Biochemist: What are we starting from, and how does it sit? The target is an ABM domain-containing protein: MSATRFEVVATYTTLIGREADVLENLRALAEASRKEPGNLRYEYFQGVEDHSRIVILETYRTSEDFDAHRQTPHFQRIGAETIIPILESRTVSTFESHAD

The binder is an antibody Fv: VH: EVQLVQSGAEVKKPGESLKISCKGSGYTFTDYDIGWVRQMPGKGLEWMGIIYLEKNVIRYSPSFQGQVTISADKSISTAYLQWSSLKASDTAMYYCARVGKGGGAPYALDYWGQGTLVTVSS VL: QSVLTQPPSVSGAPGQRVTISCTGSSSINEYDFIGHWYQQLPGTAPKLLIYGNNKRPSGVPDRFSGSKSGTSASLAITGLQSEDEADYYCQSFDLNRIRPVFGGGTKLTVL

A model of the two together, with the target as the first chain:
């Protein structure tokens, strides 16, 4: 019945010298996020030419599952309270895709 | 039980320096962050900056970058807001506030100091 | 131009219901939007009234309620009382620019 998925592309620019801290916390955040019933994918990548750039690719069954992700204790503690303060900036793009 | 107590009102002349304080009590000071908010007479609330105590990061609003210095002394649970050279346009009420964590309250300002009125006039 | 837009004023009679809106600009991602509300009584510091869109701190009466739709937040006050006459500010956090943002404030007058 559902032919759509909810895709998220987040791009971080870290504060200078905080790249390793962000990656370490992303390892923990990714592990917890993959356990969410609505999460289908959570991957992160560091820029080869710019180590301060990190891209996160997330896939959820529905946009409501992404909303639920933002309410989890692991997102609030690791994402909002730990990672966000040591970023220079962040962007998030969302779109729907077809699973078929 | 949680309290933020600010230093008293100040009357200054243009060009003078000033350092005002915000002392936290009733909680573990370094577990939370401190934001500074300006309110000019008859105006709304303006974000000035935040000090992330655990992460040792200070972020300023663009309007205030280079205009003020935010700092803290963790050993006495105190945050500071400082000017090297005051202007008449710095006349305002200045609040510190604790940045809430957990429970769906990220970045809420859950406890506020009483305010420090700064008057800059000749 | 404010990132969060509030009406400058609203009014209501005692016992009535009023709402105060807070509309985010296009720069706010709807999935990051979490609205908080503050009450500032005349001559006092602001006080947290609503957090996390719809939660009340201890001591805030349940006649104050909040809600969110997309990048818009709404504060509702029922059973309006004369002591509710105050300025009300919405606030959110711009997760892209890593900073809080305030609405311009709304003066509530109780007629």
């Amino acid at each position: 019945m559902s032919a759509t998925r909810f895709e998220v592309v987040a791009t971080y620019t870290t504060l200078i010298g905080r790249e390793a801290d962000v990656l370490e916390n992303l390892r923990a955040l990714a592990e917890a996020s993959r356990k969410e019933p609505g999460n289908l994918r959570y991957e992160y990548f560091q820029g080869v030419e710019d180590h301060s750039r990190i891209v996160i690719l997330e896939t959820y069954r529905t946009s409501e599952d992404f909303d639920a992700h933002r309410q989890t204790p692991h997102f609030q503690r690791i994402g909002a309270e730990t990672i966000i303060p040591i970023l220079e900036s962040r962007t998030v793009s969302t779109f729907e895709s077809h699973a078929d | 039980e949680v309290q933020l107590v600010q230093s008293g009102a100040e009357v200054k002349k243009p060009g003078e320096s000033l350092k005002i304080s915000c002392k936290g009590s009733g909680y573990t000071f370094t577990d939370y962050d401190i934001g500074w908010v300006r309110q000019m007479p008859g105006k709304g609330l303006e974000w000035m900056g935040i000090i992330y105590l655990e992460k040792n990061v200070i972020r300023y609003s663009p309007s205030f970058q280079g205009q003020v210095t935010i700092s803290a002394d963790k050993s006495i649970s105190t945050a500071y807001l400082q000017w090297s050279s005051l202007k008449a346009s710095d006349t305002a009420m200045y609040y510190c506030a604790r940045v809430g964590k957990g429970g769906g309250a990220p970045y809420a300002l859950d406890y506020w100091g009483q305010g420090t009125l700064v008057t800059v006039s000749s | 131009q404010s990132v969060l837009t509030q009406p400058p004023s609203v009014s209501g009679a005692p016992g009535q219901r009023v709402t105060i809106s807070c509309t985010g600009s296009s720069s706010i991602n709807e999935y990051d939007f979490i609205g908080h509300w503050y009450q500032q009584l005349p001559g006092t510091a602001p006080k947290l009234l609503i957090y996390g869109n719809n939660k009340r701190p201890s001591g805030v009466p349940d006649r104050f309620s909040g809600s969110k739709s997309g990048t818009s937040a709404s504060l509702a006050i029922t059973g309006l009382q004369s002591e509710d006459e105050a300025d009300y500010y919405c606030q959110s956090f711009d997760l892209n620019r890593i900073r809080p943002v305030f609405g311009g404030g709304t003066k509530l007058t109780v007629l």

Structural biologist: All the structures and binding outcomes here are computed, and none is measured. Numbering is sequential along each chain. The heavy-chain loops cover the target from Q76 to E88 and reach its L15 and R18. Light-chain Y31 lies against target F6 and F66, light-chain D32 forms salt bridges with target R70 and R90, and the third light-chain loop rests on target I84 and R90.

Biochemist: What does heavy-chain K55Q + G103I do?

Structural biologist: It is predicted to strengthen binding greatly, and becomes the parent for further substitutions. Q55 keeps the lysine's backbone hydrogen bond to target R18 and adds a bond to the backbone of target E81. I103 makes no lasting contact, so the glutamine is the likelier contributor, though neither is tested alone.

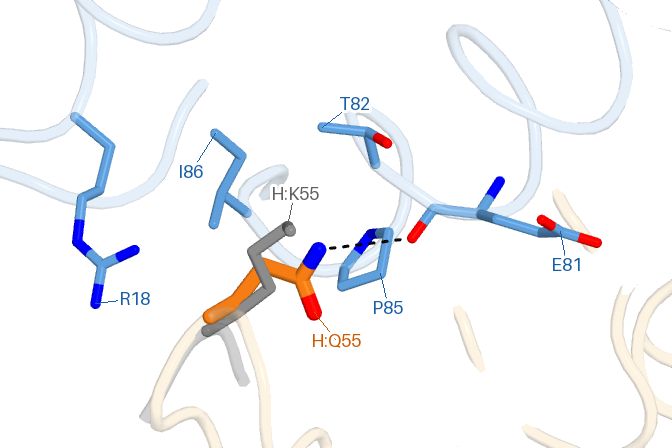
Heavy-chain K55Q near target R18, E81 and P85, with the old side chain gray, the new one orange and target residues blue. Here and below, any dashes link polar atoms that lie close in one sampled model; a bond that most other predictions lack is treated as absent in the text.

Biochemist: And heavy-chain V57I + light-chain D32Q?

Structural biologist: That variant is predicted to be severely damaging and is dropped. In the parent, V57 touches target L15 and D32 pairs with the target arginines. Losing that charge is a plausible cause, but the variant cannot be placed reliably enough to tell.

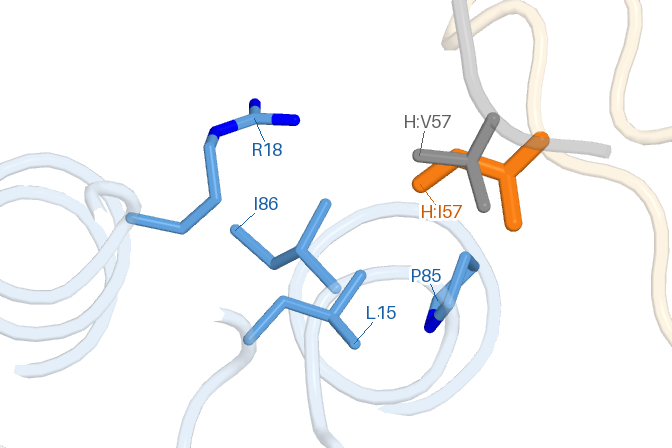
Heavy-chain V57I near target L15, R18, P85 and I86.

Biochemist: How about light-chain L95F?

Structural biologist: It is predicted to improve binding and is carried forward. The ring keeps leucine's contacts with target I84 and R90 and reaches A80, while light-chain F93 and I98 gain packing nearby. Fuller coverage of this hydrophobic patch apparently outweighs a lost hydrogen bond from light-chain N29 to target V92.

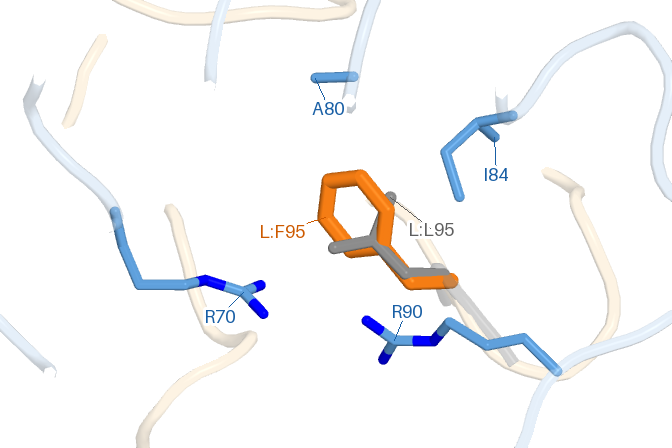
Light-chain L95F beside target A80, I84 and R90.

Biochemist: What happens with light-chain D32E?

Structural biologist: It is predicted to be tolerated, with no clear gain, so the parent stays. Glutamate preserves both salt bridges and adds packing against target R70 and V92, but light-chain N96 loses a hydrogen bond to target R90, perhaps offsetting that.

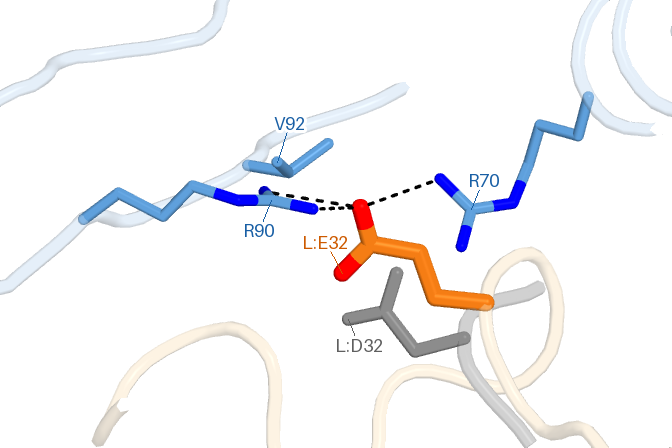
Light-chain D32E with target R70, R90 and V92.

Biochemist: And heavy-chain Y52F + light-chain Y31H + D32E?

Structural biologist: Together they are predicted to be advantageous, giving a new parent. F52 lies on target P85 as tyrosine did, and E32 keeps the salt bridges. Where Y31 touched target F66 and T94, H31 touches F6 and F66, hydrogen bonds to D67 and bonds through its backbone to R70. Those polar contacts may help, but histidine's share is not isolated.

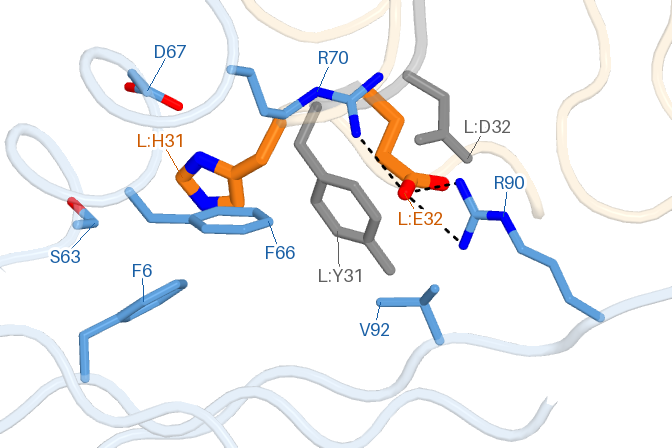
Light-chain Y31H + D32E among target F6, F66, D67, R70 and R90.

Biochemist: What about heavy-chain F52V + R59T?

Structural biologist: This is predicted to weaken binding sharply and is set aside. Valine still touches target P85, but threonine loses arginine's hydrogen bonds to the backbone of target L87 and E88. It is probably too short to reach, though removing the ring at 52 may also cost something.

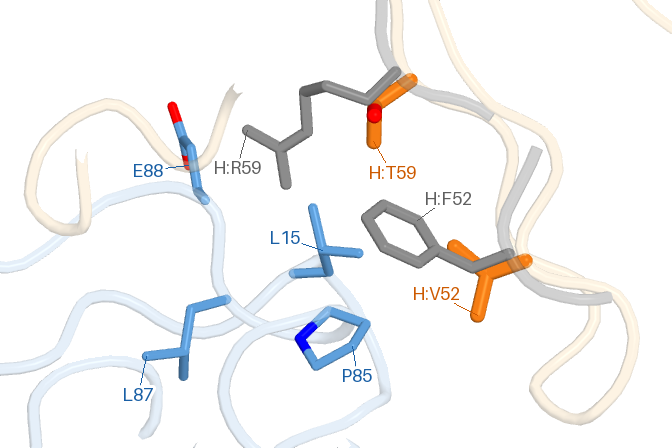
Heavy-chain F52V + R59T near target P85, L87 and E88.

Biochemist: How does heavy-chain K101Y + G104T fare?

Structural biologist: It is predicted to impair binding, so neither is kept. Tyrosine takes over lysine's packing on target E81, but the backbone bonds from heavy-chain 102 to target E81 and from 104 to target Q76 disappear. The loop may need a shape that glycine adopts more easily.

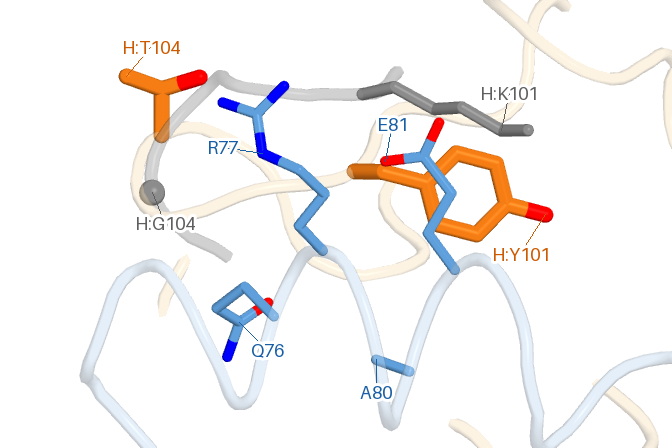
Heavy-chain K101Y + G104T beside target Q76, A80 and E81.

Biochemist: And heavy-chain F52Y + light-chain E32W?

Structural biologist: The pair is predicted to be very damaging, and the parent stands. Position 52 still rests on target P85. Tryptophan spreads over target F66, R70, F75, R90 and V92 but cannot form glutamate's salt bridges, suggesting that extra packing is a poor replacement for charge here.

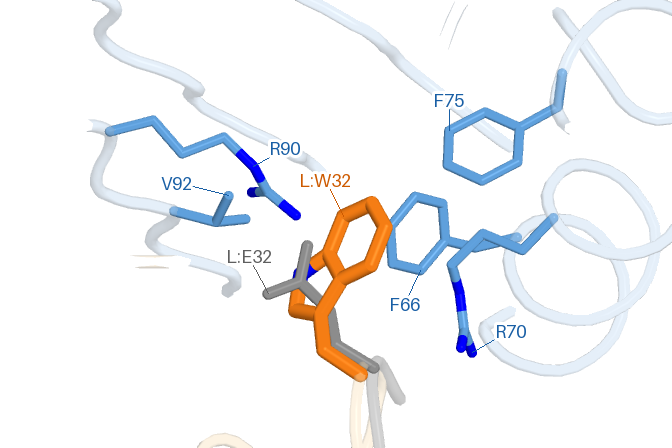
Light-chain E32W among target F66, R70, F75, R90 and V92.

Biochemist: What does light-chain F95W do?

Structural biologist: Predicted binding is about unchanged, so phenylalanine stays. Tryptophan covers target A80 and I84 but gives up the contacts with R90, so the larger ring seems to trade one surface for another.

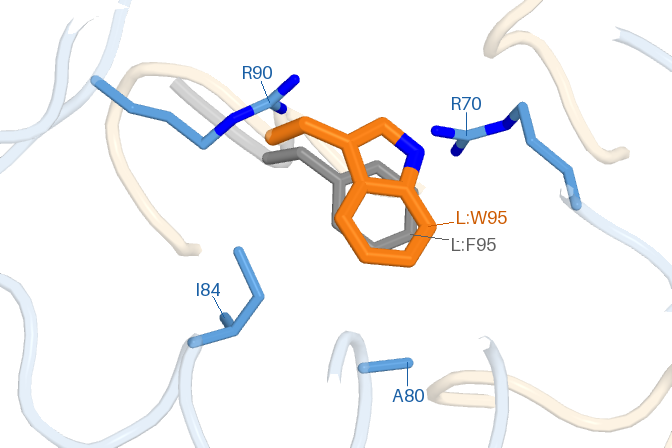
Light-chain F95W beside target A80, I84 and R90.

Biochemist: How about heavy-chain V57Y + light-chain H31I + I98L?

Structural biologist: The combination is predicted to impair binding greatly and is discarded. Y57 still meets target L15, and L98 extends its packing from target I84 to L87 and S89. However, I31 cannot make histidine's bond to target D67, and heavy-chain bonds to target R18, E88 and Q76 also vanish. No single substitution can be blamed.

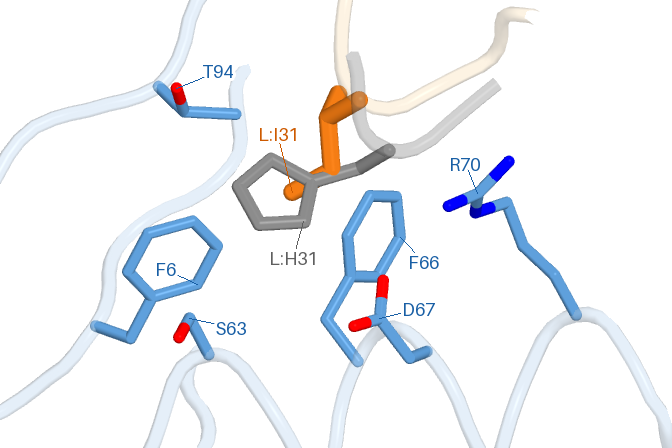
Light-chain H31I near target F6, F66, D67 and R70.

Biochemist: And light-chain N96D?

Structural biologist: It is predicted to be neutral and is not adopted. Aspartate keeps the backbone pairing with target R90 and adds a salt bridge to it. That arginine already pairs with light-chain E32, which may limit the value of another acid.

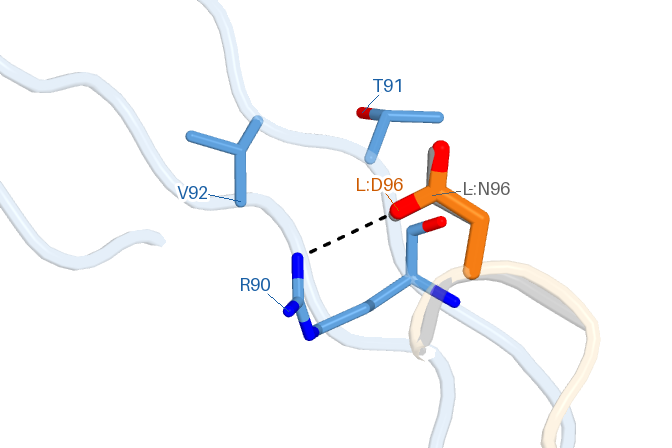
Light-chain N96D alongside target R90, T91 and V92.

Biochemist: What happens with heavy-chain R59K?

Structural biologist: Lysine is predicted to be tolerated, without displacing the parent. It keeps the bond to the backbone of target L87 and loses the one to E88, so a long, positive donor may be enough.

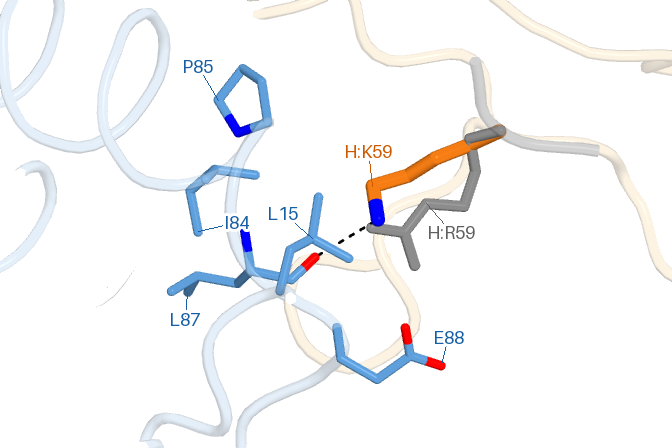
Heavy-chain R59K near target P85, L87 and E88.

Biochemist: What about heavy-chain G100L + light-chain N29S?

Structural biologist: They are predicted to weaken binding and are left behind. Position 100 has no stable target contact either way, and N29 only grazed target V92 and T94. Heavy-chain Y107 loses its packing on target A80, hinting at a loop shift, but the direct contacts explain little.

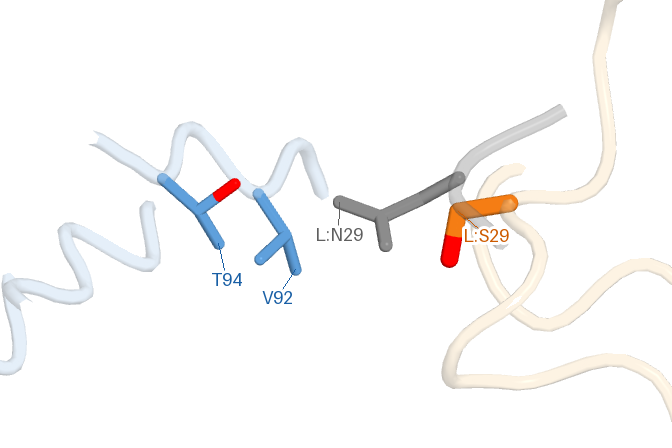
Light-chain N29S near target V92 and T94.

Biochemist: And heavy-chain G104K?

Structural biologist: It is predicted to be damaging, so glycine remains. Lysine finds no lasting partner, the backbone bond to target Q76 goes, and heavy-chain P106 leaves target A80. This lone substitution supports the idea that glycine helps the loop fit the helix.

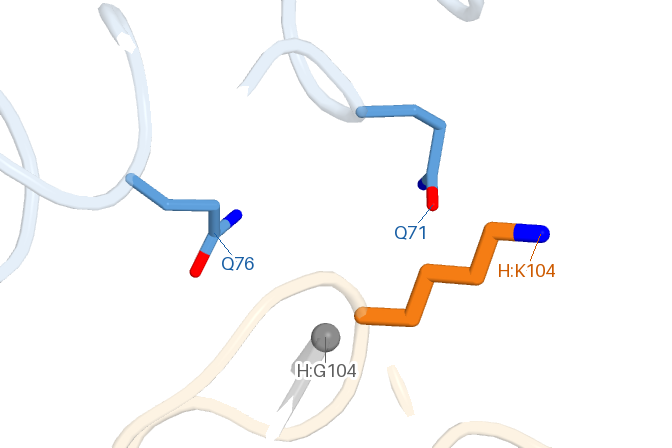
Heavy-chain G104K near target Q71 and Q76.

Biochemist: How does heavy-chain R59Y + K101H fare?

Structural biologist: This variant is predicted to impair binding and is not kept. Tyrosine bonds to the target backbone at P85 and L87 instead of L87 and E88. Histidine still touches target E81, but heavy-chain G102 loses its bond there, as in the variant containing K101Y. Either substitution could be responsible.

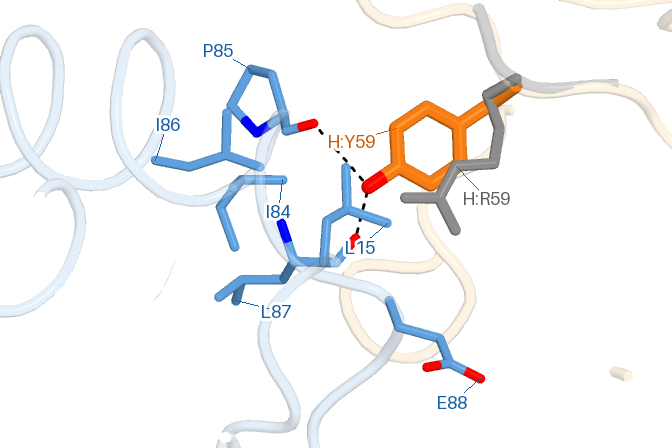
Heavy-chain R59Y beside target P85, L87 and E88.

Biochemist: What about heavy-chain A105H + light-chain E32W?

Structural biologist: It is predicted to weaken binding drastically, leaving the parent in place. No dependable bound arrangement emerges, so the new contacts are unknown. A105 only brushed target Q76, whereas E32 held both target arginines, which makes the lost acid the main suspect.

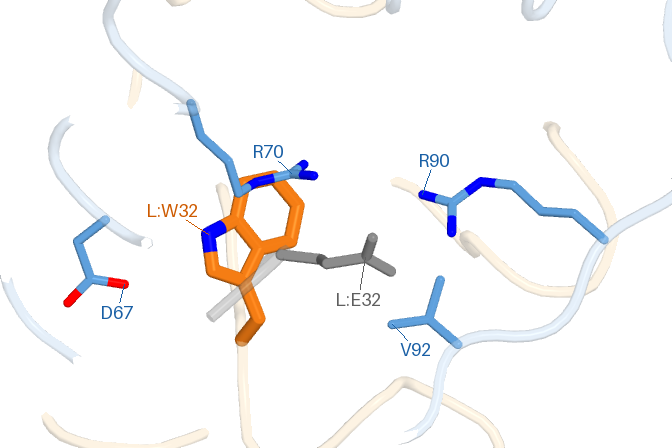
Light-chain E32W, overlaid on the parent's pose, with target D67, R70, R90 and V92.

Biochemist: And heavy-chain D33S + E54K + P106D?

Structural biologist: The set is predicted to be tolerated but is not carried forward. Positions 33 and 54 have no persistent target contact before or after. D106 swaps proline's packing on target A80 for a hydrogen bond to Q76, while heavy-chain G104 loses its own bond there, apparently an even exchange.

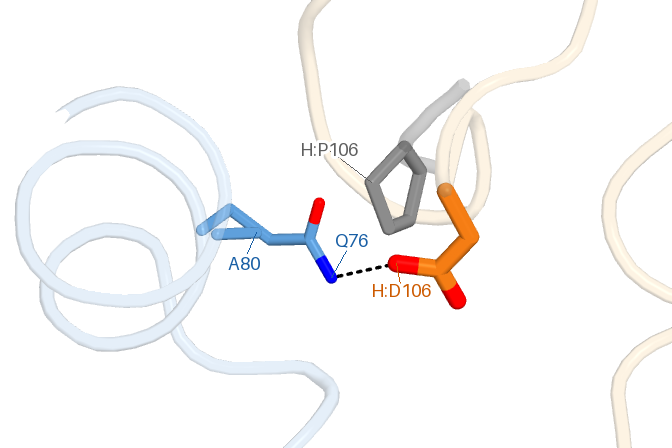
Heavy-chain P106D with target Q76 and A80.

Biochemist: What does heavy-chain Y107F do?

Structural biologist: It is predicted to leave binding much the same, and tyrosine stays. The ring still covers target A80 and I84, while the hydrogen bond to the A80 backbone is lost. The hydroxyl therefore looks dispensable.

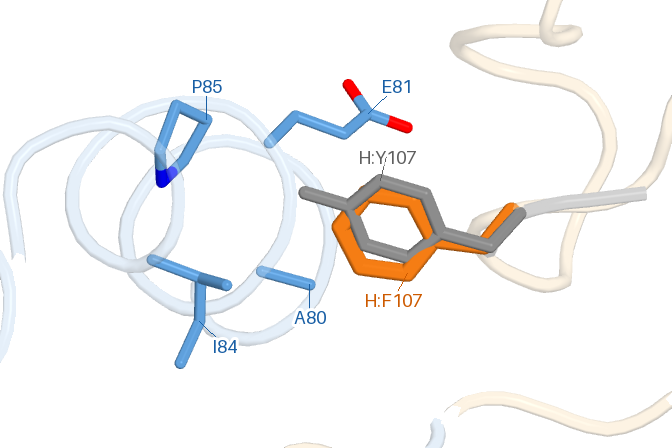
Heavy-chain Y107F beside target A80 and I84.

Biochemist: Which design comes out best overall?

Structural biologist: The one carrying heavy-chain Y52F + K55Q + G103I and light-chain Y31H + D32E + L95F. It has a confidently modelled interface and is predicted to bind far better than the start. Its sequence is: VH: EVQLVQSGAEVKKPGESLKISCKGSGYTFTDYDIGWVRQMPGKGLEWMGIIFLEQNVIRYSPSFQGQVTISADKSISTAYLQWSSLKASDTAMYYCARVGKGIGAPYALDYWGQGTLVTVSS VL: QSVLTQPPSVSGAPGQRVTISCTGSSSINEHEFIGHWYQQLPGTAPKLLIYGNNKRPSGVPDRFSGSKSGTSASLAITGLQSEDEADYYCQSFDFNRIRPVFGGGTKLTVL

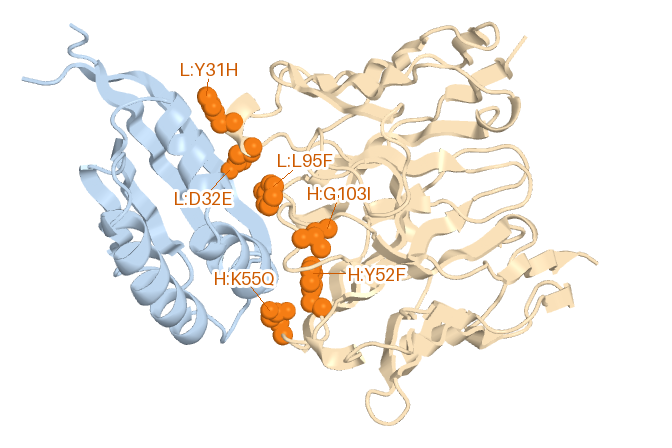
The whole final complex, with the target pale blue, the binder pale orange and side chains that differ from the start as orange spheres.

Biochemist: So what does this target want from a binder?

Structural biologist: The predictions favor an acid at light-chain 32, aspartate or glutamate, against target R70 and R90. They favor aromatic rings at light-chain 95 and heavy-chain 107 over the hydrophobic patch at target A80 and I84. Heavy-chain 59 suits arginine or lysine reaching the target backbone at L87, and heavy-chain 104 suits glycine beside target Q76.

With less certainty, because they arrive in combinations, the predictions also favor heavy-chain Q55 bonding to the target E81 backbone, a ring at heavy-chain 52 on target P85, and light-chain H31 bonding to target D67. They argue against removing the light-chain 32 acid, putting a short side chain at heavy-chain 59, or adding bulk at heavy-chain 104. Extra contacts alone do not ensure better predicted binding, especially when they displace existing salt bridges or backbone hydrogen bonds.